The target was tRNA-specific adenosine deaminase.

Target sequence: MFDNQYMNIALSEAKKAYDKGEIPVGCIIVQQPSGIIVAQSHNLSETQKNPNLHAEMIAINEACSKLDSKNLANCDIYVTLEPCVMCASAISNARIKRLFYSCPDVKQGGVENGVRFYTTASCFHRPEIYNEILSSESLGLITSFFRKIRTNKI

Starting minibinder sequence: SKEEEDVSKLLAYYYKYIRKGLELNEQEKEDLKEIFGFESLEEVEEWLPEVREFYKEKYGGPNQ

The predicted pose of the binder on its target:
């Protein structure tokens, strides 16, 4: 049976982004077999004024720094929204073993939607992919974020 | 599902309008009208600048 513990932690990071007025996407990286979380992050692109500071990019950088390695082959990544093509490529470059994501992103996703990066000739390392993990919870959080924006109308 | 499509649209339009500072076209505004339940495109067009002003005050605005 699949344990949702790690995706729930990624969702709690997404809630931190929500509270900052960032799009609520959270991410963790777990080193296996120990189960140790080596990165926890959320979207900071507005806060840091950097369009590349997606939750996944921050998490990969933190994990590499913590493990003193550019190779994350013993790690799993959990993210609350389908990675875009930039992040899908970064996951491949880091040689991450497994990708777990929550809700799909039909317009800007790069894994099962869009270019489907891991099926392309440019992809030299493909993670195992597991999707739709707690997808209703992630969808609800993102929906609430946009409803909050609407209700702030003065 | 419809909810997934709506969320994907909202994410894309947020990126375009707020982060990139680009204007939404008529179809994108119609999508916002439907998703949020506005009565007219005029209401959407009156609301959109208020959203930008909120984010400008909080984060300094798009491309600035």
């Amino acid at each position: 049976m699949f344990d949702n513990q790690y995706m729930n932690i990624a969702l709690s990071e997404a809630k931190k982004a929500y509270d900052k007025g960032e799009i609520p996407v959270g991410c963790i990286i777990v080193q296996q077999p120990s189960g140790i979380i080596v990165a926890q992050s959320h979207n900071l692109s507005e806060t840091q004024k950097n369009p590349n500071l997606h939750a996944e990019m921050i998490a990969i950088n933190e994990a590499c720094s913590k493990l003193d390695s550019k190779n994350l082959a013993n790690c799993d990544i959990y993210v609350t929204l389908e990675p875009c093509v930039m992040c899908a490529s970064a996951i491949s470059n880091a040689r991450i073993k497994r990708l777990f994501y929550s809700c799909p992103d039909v317009k800007q996703g790069g894994v099962e939607n869009g270019v489907r990066f891991y099926t392309t000739a440019s992809c030299f390392h493909r993670p195992e992919i597991y999707n739709e993990i707690l997808s209703s919870e992630s969808l609800g959080l993102i929906t609430s974020f946009f409803r909050k924006i609407r209700t702030n109308k003065i | 599902s419809k909810e997934e499509e709506d969320v994907s649209k909202l994410l894309a339009y947020y990126y375009k309008y707020i982060r990139k500072g680009l204007e939404l076209n008529e179809q994108e505004k119609e999508d916002l009208k439907e998703i949020f339940g506005f009565e007219s495109l005029e209401e959407v067009e009156e609301w959109l600048p208020e959203v930008r002003e909120f984010y400008k005050e909080k984060y300094g605005g798009p491309n600035q």

All structures and binding outcomes described here were computed, and none was measured in an experiment.

The first mutant carried Leu11Tyr, in helix 1 of the binder. The leucine had nestled among the target's Ile23, Leu81, Ile142 and Phe146. Computed binding went down sharply from that of the starting design, which remained the incumbent, the best design so far. The mutant had no reliable placement on the target, so its contacts were unknown. A tyrosine ring was probably too bulky for this hydrophobic pocket, and its hydroxyl would have been costly to bury.

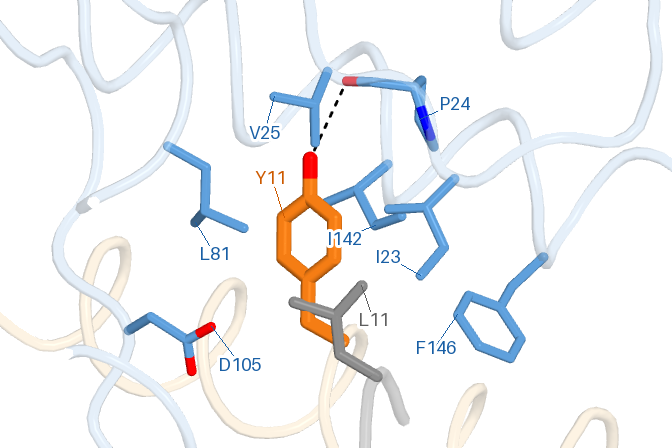
Leu11Tyr, with the old side chain in gray, the new one in orange, and target residues including Ile23, Leu81, Ile142 and Phe146 in blue. In every panel, a dashed line is a polar contact in that particular model; the discussion ignores those that don't recur across predictions.

Ser8Ala removed a hydroxyl from helix 1. The serine had hydrogen-bonded to the backbone of target Val106 while resting against that residue and Lys107. This mutant was predicted to bind far more weakly than the incumbent. No trustworthy complex emerged. Alanine fits almost anywhere serine does, so the missing hydrogen bond was a likelier cause than crowding.

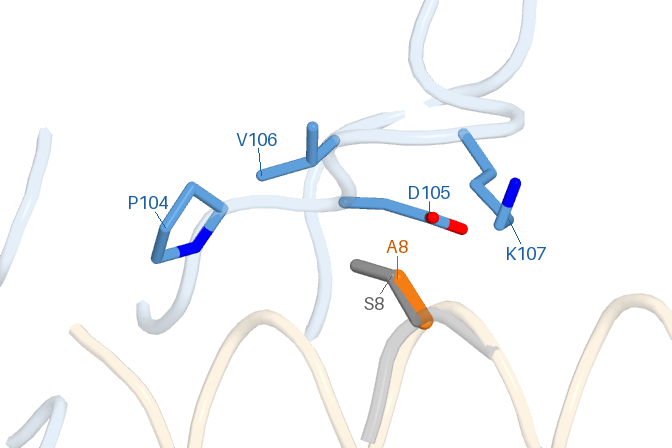
Ser8Ala, overlaid on the earlier design's pose, beside target Pro104, Asp105, Val106 and Lys107.

In the loop after helix 2, Phe38Tyr added a hydroxyl to a binder ring that lay against target Arg150. The mutant ranked far worse, and its position on the target became uncertain. The tip of the ring may have lacked room for an extra polar group, though the contacts did not establish this.

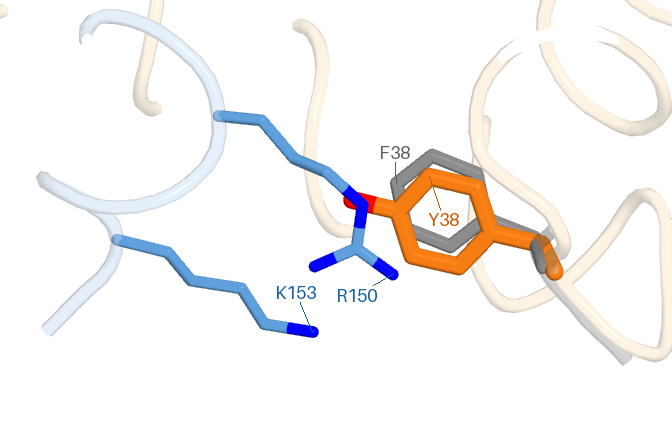
Phe38Tyr, overlaid on the earlier design's pose, with target Arg150 and Lys153.

Glu4Lys reversed a charge near the beginning of helix 1, where the glutamate had touched target Pro104 and Leu139. Computed binding went down steeply, leaving no dependable structure to inspect. Both of those neighbors were nonpolar, so neither would have offered much to lysine's charged tip, but that alone did not explain why it fared worse than glutamate.

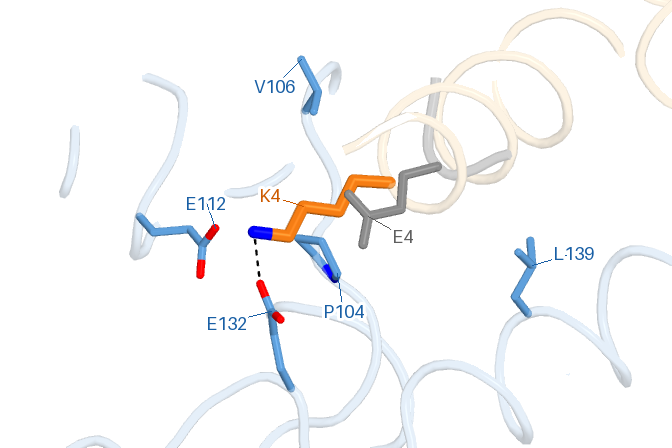
Glu4Lys among target Pro104, Val106, Glu112, Glu132 and Leu139.

Ser8Asp put a carboxylate in place of the hydroxyl that bonded to the backbone of target Val106. The result ranked far below the incumbent and yielded no convincing binding mode. Unlike serine, a charged aspartate cannot donate a hydrogen bond from its side chain, and stripping water from it in a close contact was probably expensive.

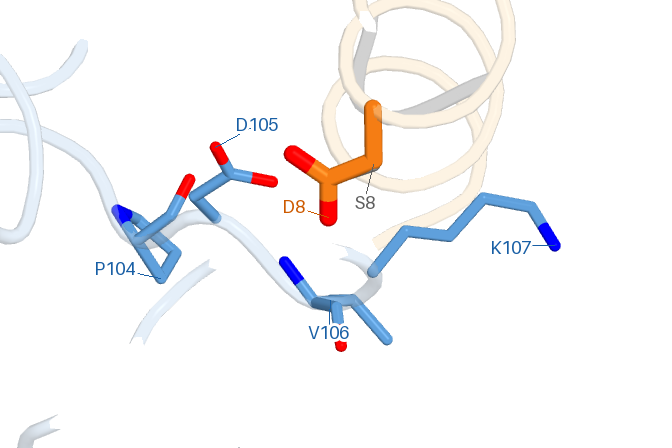
Ser8Asp, overlaid on the earlier design's pose, next to target Pro104 through Lys107.

In helix 3, Tyr59Ile replaced a tyrosine that had hydrogen-bonded to the backbone of target Lys20 and leaned on target Glu46 and Thr47. Its own backbone had bonded to target Lys49. The mutant was predicted to bind much more weakly, and its contacts could not be assigned. The lost reach of the tyrosine might have mattered, as might isoleucine's branching close to the helix backbone.

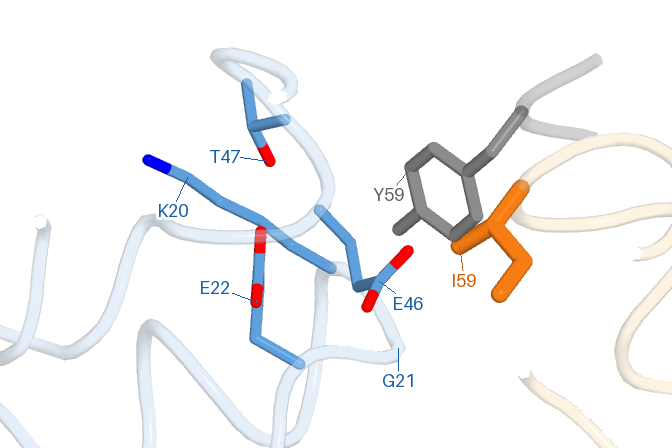
Tyr59Ile with target Lys20, Gly21, Glu22, Glu46 and Thr47.

Ser8Asn offered a neutral amide where serine had sat against target Val106 and Lys107. Computed binding went down by a wide margin, with no well-defined complex. Asparagine can donate hydrogen bonds, so polarity alone seemed insufficient. The target loop apparently required a bonding group with serine's short reach and small size.

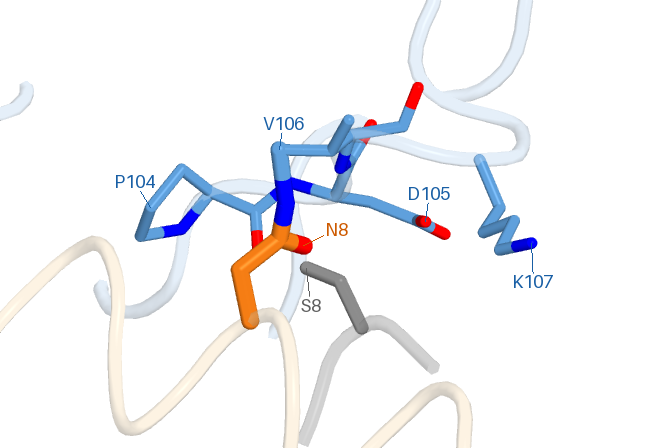
Ser8Asn alongside target Pro104, Asp105, Val106 and Lys107.

Tyr15Asp exchanged a large aromatic residue in helix 1 for a short acidic one. The tyrosine had only grazed target Gln108. This mutant ranked far better and became the incumbent. The aspartate also made only glancing contact with Gln108, but other binder residues gained contacts: Glu3 with target Leu139, Ala12 with target Gln108, and Ser8 through a hydrogen bond to the backbone of target Lys107. Removing a bulky ring that contributed little may have let the helix settle more closely.

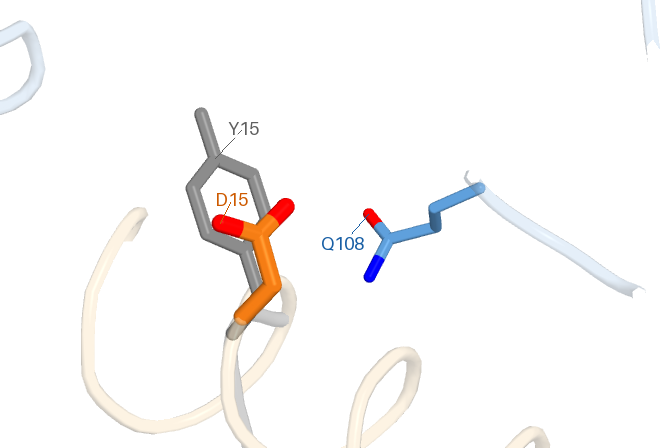
Tyr15Asp near target Gln108.

Ser8Asp was then made with Asp15 in place. In this incumbent, the serine had hydrogen-bonded to target Asp105 and to the backbone of target Val106 and Lys107. Predicted binding was again far weaker, and the binder could not be placed with confidence. Besides lacking serine's donor group, the aspartate would probably have been repelled by Asp105.

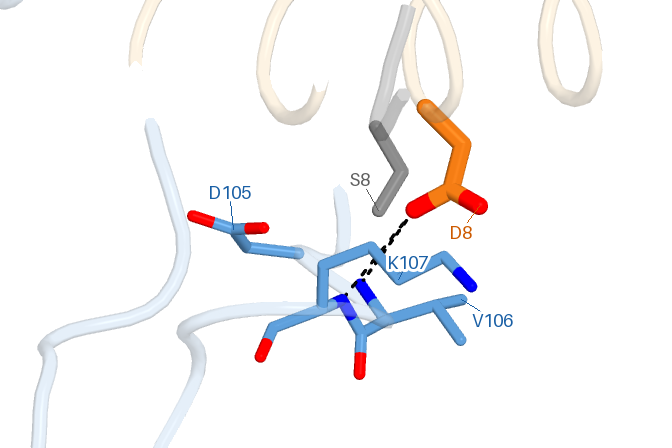
Ser8Asp with target Asp105, Val106 and Lys107.

Glu53Gln neutralized a helix 3 residue that had no lasting contact with the target. Computed binding was essentially unchanged, and the incumbent was kept. The glutamine did not engage the target either, which suggested that the charge at this position mattered little.

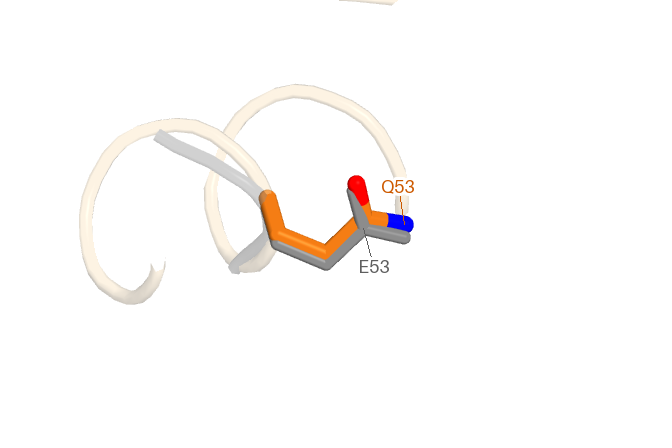
Glu53Gln, with no target residue near enough to be drawn.

Glu4Asp kept the negative charge but shortened the side chain. In the incumbent, the glutamate had lain against target Pro104 and Leu139, close to the like charge of target Glu132. The mutant ranked far worse, without a credible bound arrangement. Losing a methylene plausibly removed nonpolar contact while retaining an unhelpful charge, and aspartate is also less suited to a helix.

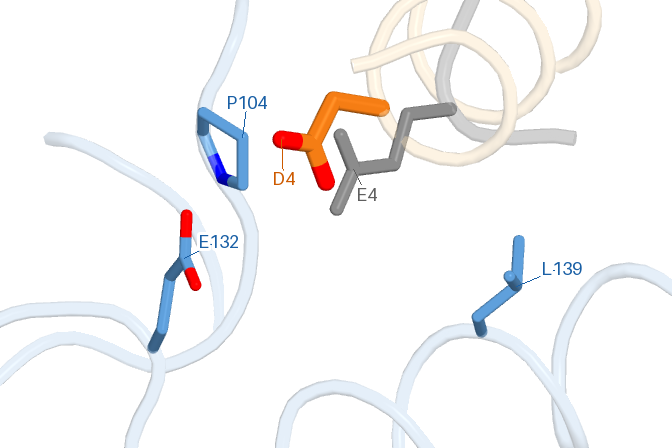
Glu4Asp beside target Pro104, Glu132 and Leu139.

Glu4Ile placed a branched hydrocarbon at the same site, in place of the acid that touched target Pro104 and Leu139. Computed binding went up, and the mutation joined Tyr15Asp in the incumbent. The isoleucine touched only Pro104. Binder Glu3 also lost its contact with Leu139, and binder Ser8 lost its hydrogen bonds to target Asp105 and the Lys107 backbone. Relief of repulsion from target Glu132, together with a better match to nonpolar surroundings, may have outweighed those losses. The poor showing of lysine argued that removing the negative charge was not enough by itself.

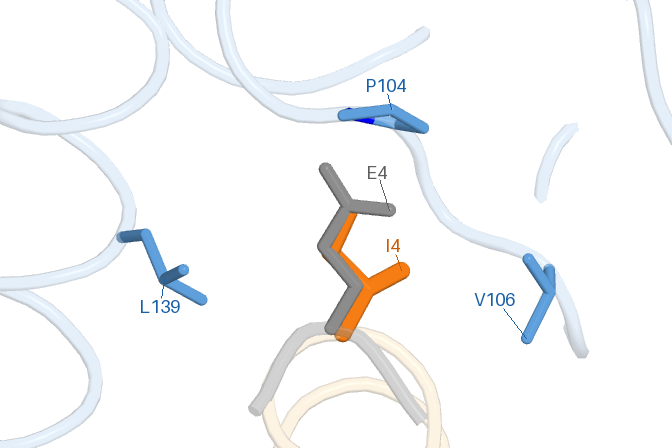
Glu4Ile with target Pro104, Val106 and Leu139.

Tyr59Leu altered the helix 3 tyrosine, which still contacted target Lys20, Glu46, Thr47 and Lys49. The mutant ranked about level with the incumbent and was not carried forward. Leucine retained only the contact with Glu46, while binder Arg19 formed a salt bridge to that same residue, perhaps compensating. The tyrosine therefore appeared dispensable here. Leucine suits a helix better than isoleucine does, but the two were tried in different backgrounds, so shape could not be singled out as the difference.

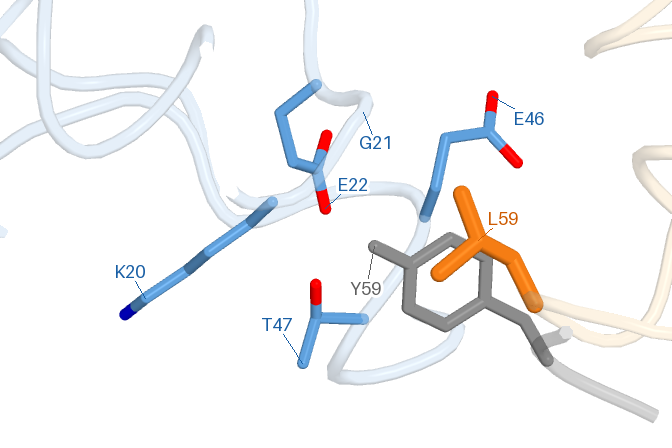
Tyr59Leu near target Lys20, Gly21, Glu22, Glu46 and Thr47.

Tyr14Asn shortened a helix 1 residue whose ring had met target Ile23, Phe145 and Phe146, and which had hydrogen-bonded to target Glu46. The mutant was predicted to bind more weakly. Of those partners, asparagine reached only Phe146. Contacts shifted elsewhere too: binder Arg19 lost its hydrogen bond to target Ser45, for example, while binder Ile4 picked up target Leu139. The small amide probably could not span the hydrophobic patch and the nearby acid as tyrosine had.

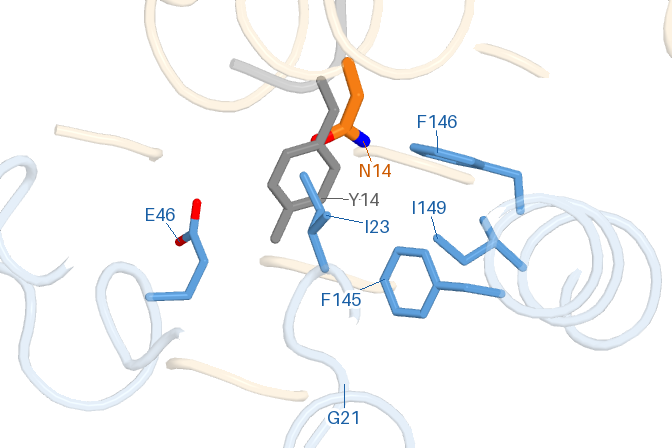
Tyr14Asn among target residues including Ile23, Glu46, Phe145 and Phe146.

Phe54Lys introduced a long, charged side chain into helix 3, where the phenylalanine had made no consistent contact with the target. This mutant was predicted to bind more tightly and took over as the incumbent, retaining Ile4 and Asp15. The lysine lay against target Asn152 and Ile154. Its flexible chain likely reached a surface that the rigid ring had missed, while allowing its charged end to stay in water.

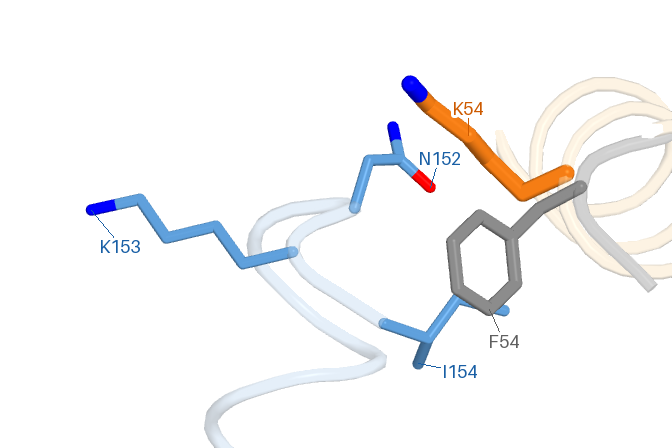
Phe54Lys with target Asn152, Lys153 and Ile154.

Ser8Lys replaced the serine that still bonded to the backbone of target Val106 and touched target Lys107. Computed binding went down heavily, and no reliable interface was found. Lysine was probably too long for so close an approach. Taken with alanine, aspartate and asparagine, it pointed to a need for both small size and a hydroxyl.

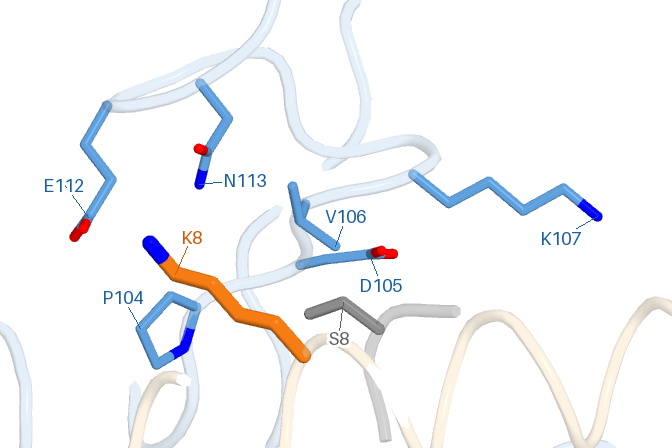
Ser8Lys with target Pro104 through Lys107, Glu112 and Asn113.

Leu10Val trimmed a helix 1 side chain that had rested on target Phe146. The mutant ranked far worse than the incumbent. Valine still touched Phe146, but binder Tyr14 lost its hydrogen bond to target Glu46 and its contact with target Phe145. Among other shifts, binder Tyr55 switched its hydrogen bond from the backbone of target Gly21 to Glu46. The shorter, beta-branched residue may have disturbed the helix or its seating, with effects that spread to its neighbors.

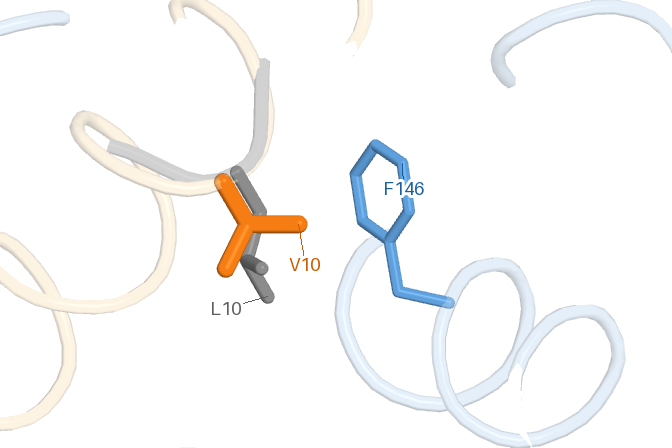
Leu10Val beside target Phe146.

In helix 2, Phe36Arg put a positive charge where an aromatic ring had pressed against target Phe146 and Arg150. Much weaker binding was predicted, and the mutant's bound position was left unresolved. Arginine likely sacrificed the ring's packing while bringing a like charge close to Arg150.

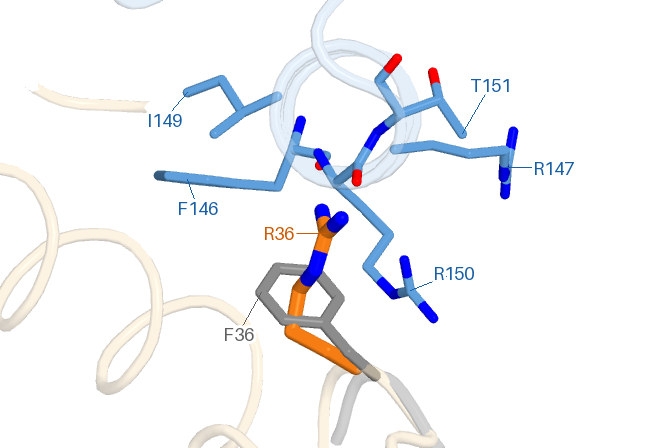
Phe36Arg, overlaid on the earlier design's pose, with target residues including Phe146, Arg147 and Arg150.

The best design overall was Glu4Ile+Tyr15Asp+Phe54Lys. It ranked far better than the starting design, and its interface was predicted with confidence.

Final sequence: SKEIEDVSKLLAYYDKYIRKGLELNEQEKEDLKEIFGFESLEEVEEWLPEVREKYKEKYGGPNQ

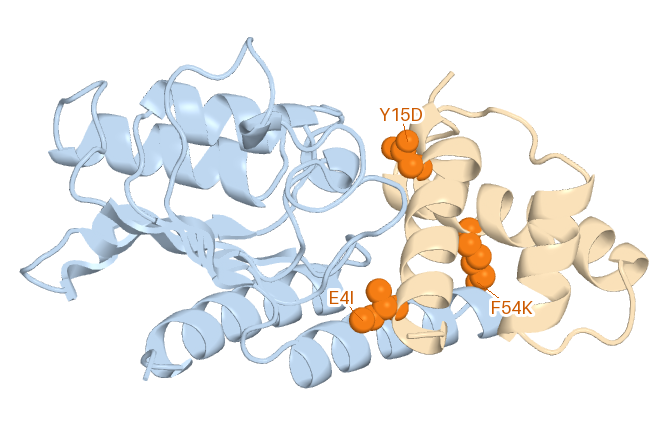
The whole final complex, with the target in pale blue, the binder in pale orange, and the side chains that differ from the start as orange spheres.

The predictions favored a binder that presented a closely fitted hydrophobic face along helix 1. Binder Val7, Leu10 and Leu11 together covered target Ile23, Leu81, Leu139, Ile142 and Phe146, and Tyr14 extended that face while hydrogen-bonding to target Glu46. Binder position 8 called for serine, small and able to bond to the backbone of target Val106. The binder's aromatic Phe36, Phe38 and Trp47 gathered around target Arg150, while its Val51 and Tyr55 added contacts from helix 3, although Val7, Trp47, Val51 and Tyr55 were never varied.

Around this center, the predictions preferred a nonpolar isoleucine at binder position 4 against target Pro104, a short aspartate at 15, which hydrogen-bonded to target Gln108 in the final complex, and a flexible lysine at 54 against target Asn152 and Ile154. Binder position 53 tolerated glutamine, and 59 accepted tyrosine or leucine. The changes to avoid, by the same computed evidence, were replacing Ser8, shrinking Leu10 or Tyr14, and placing tyrosine at 11 or 38, lysine or aspartate at 4, arginine at 36 or, at least in the starting background, isoleucine at 59.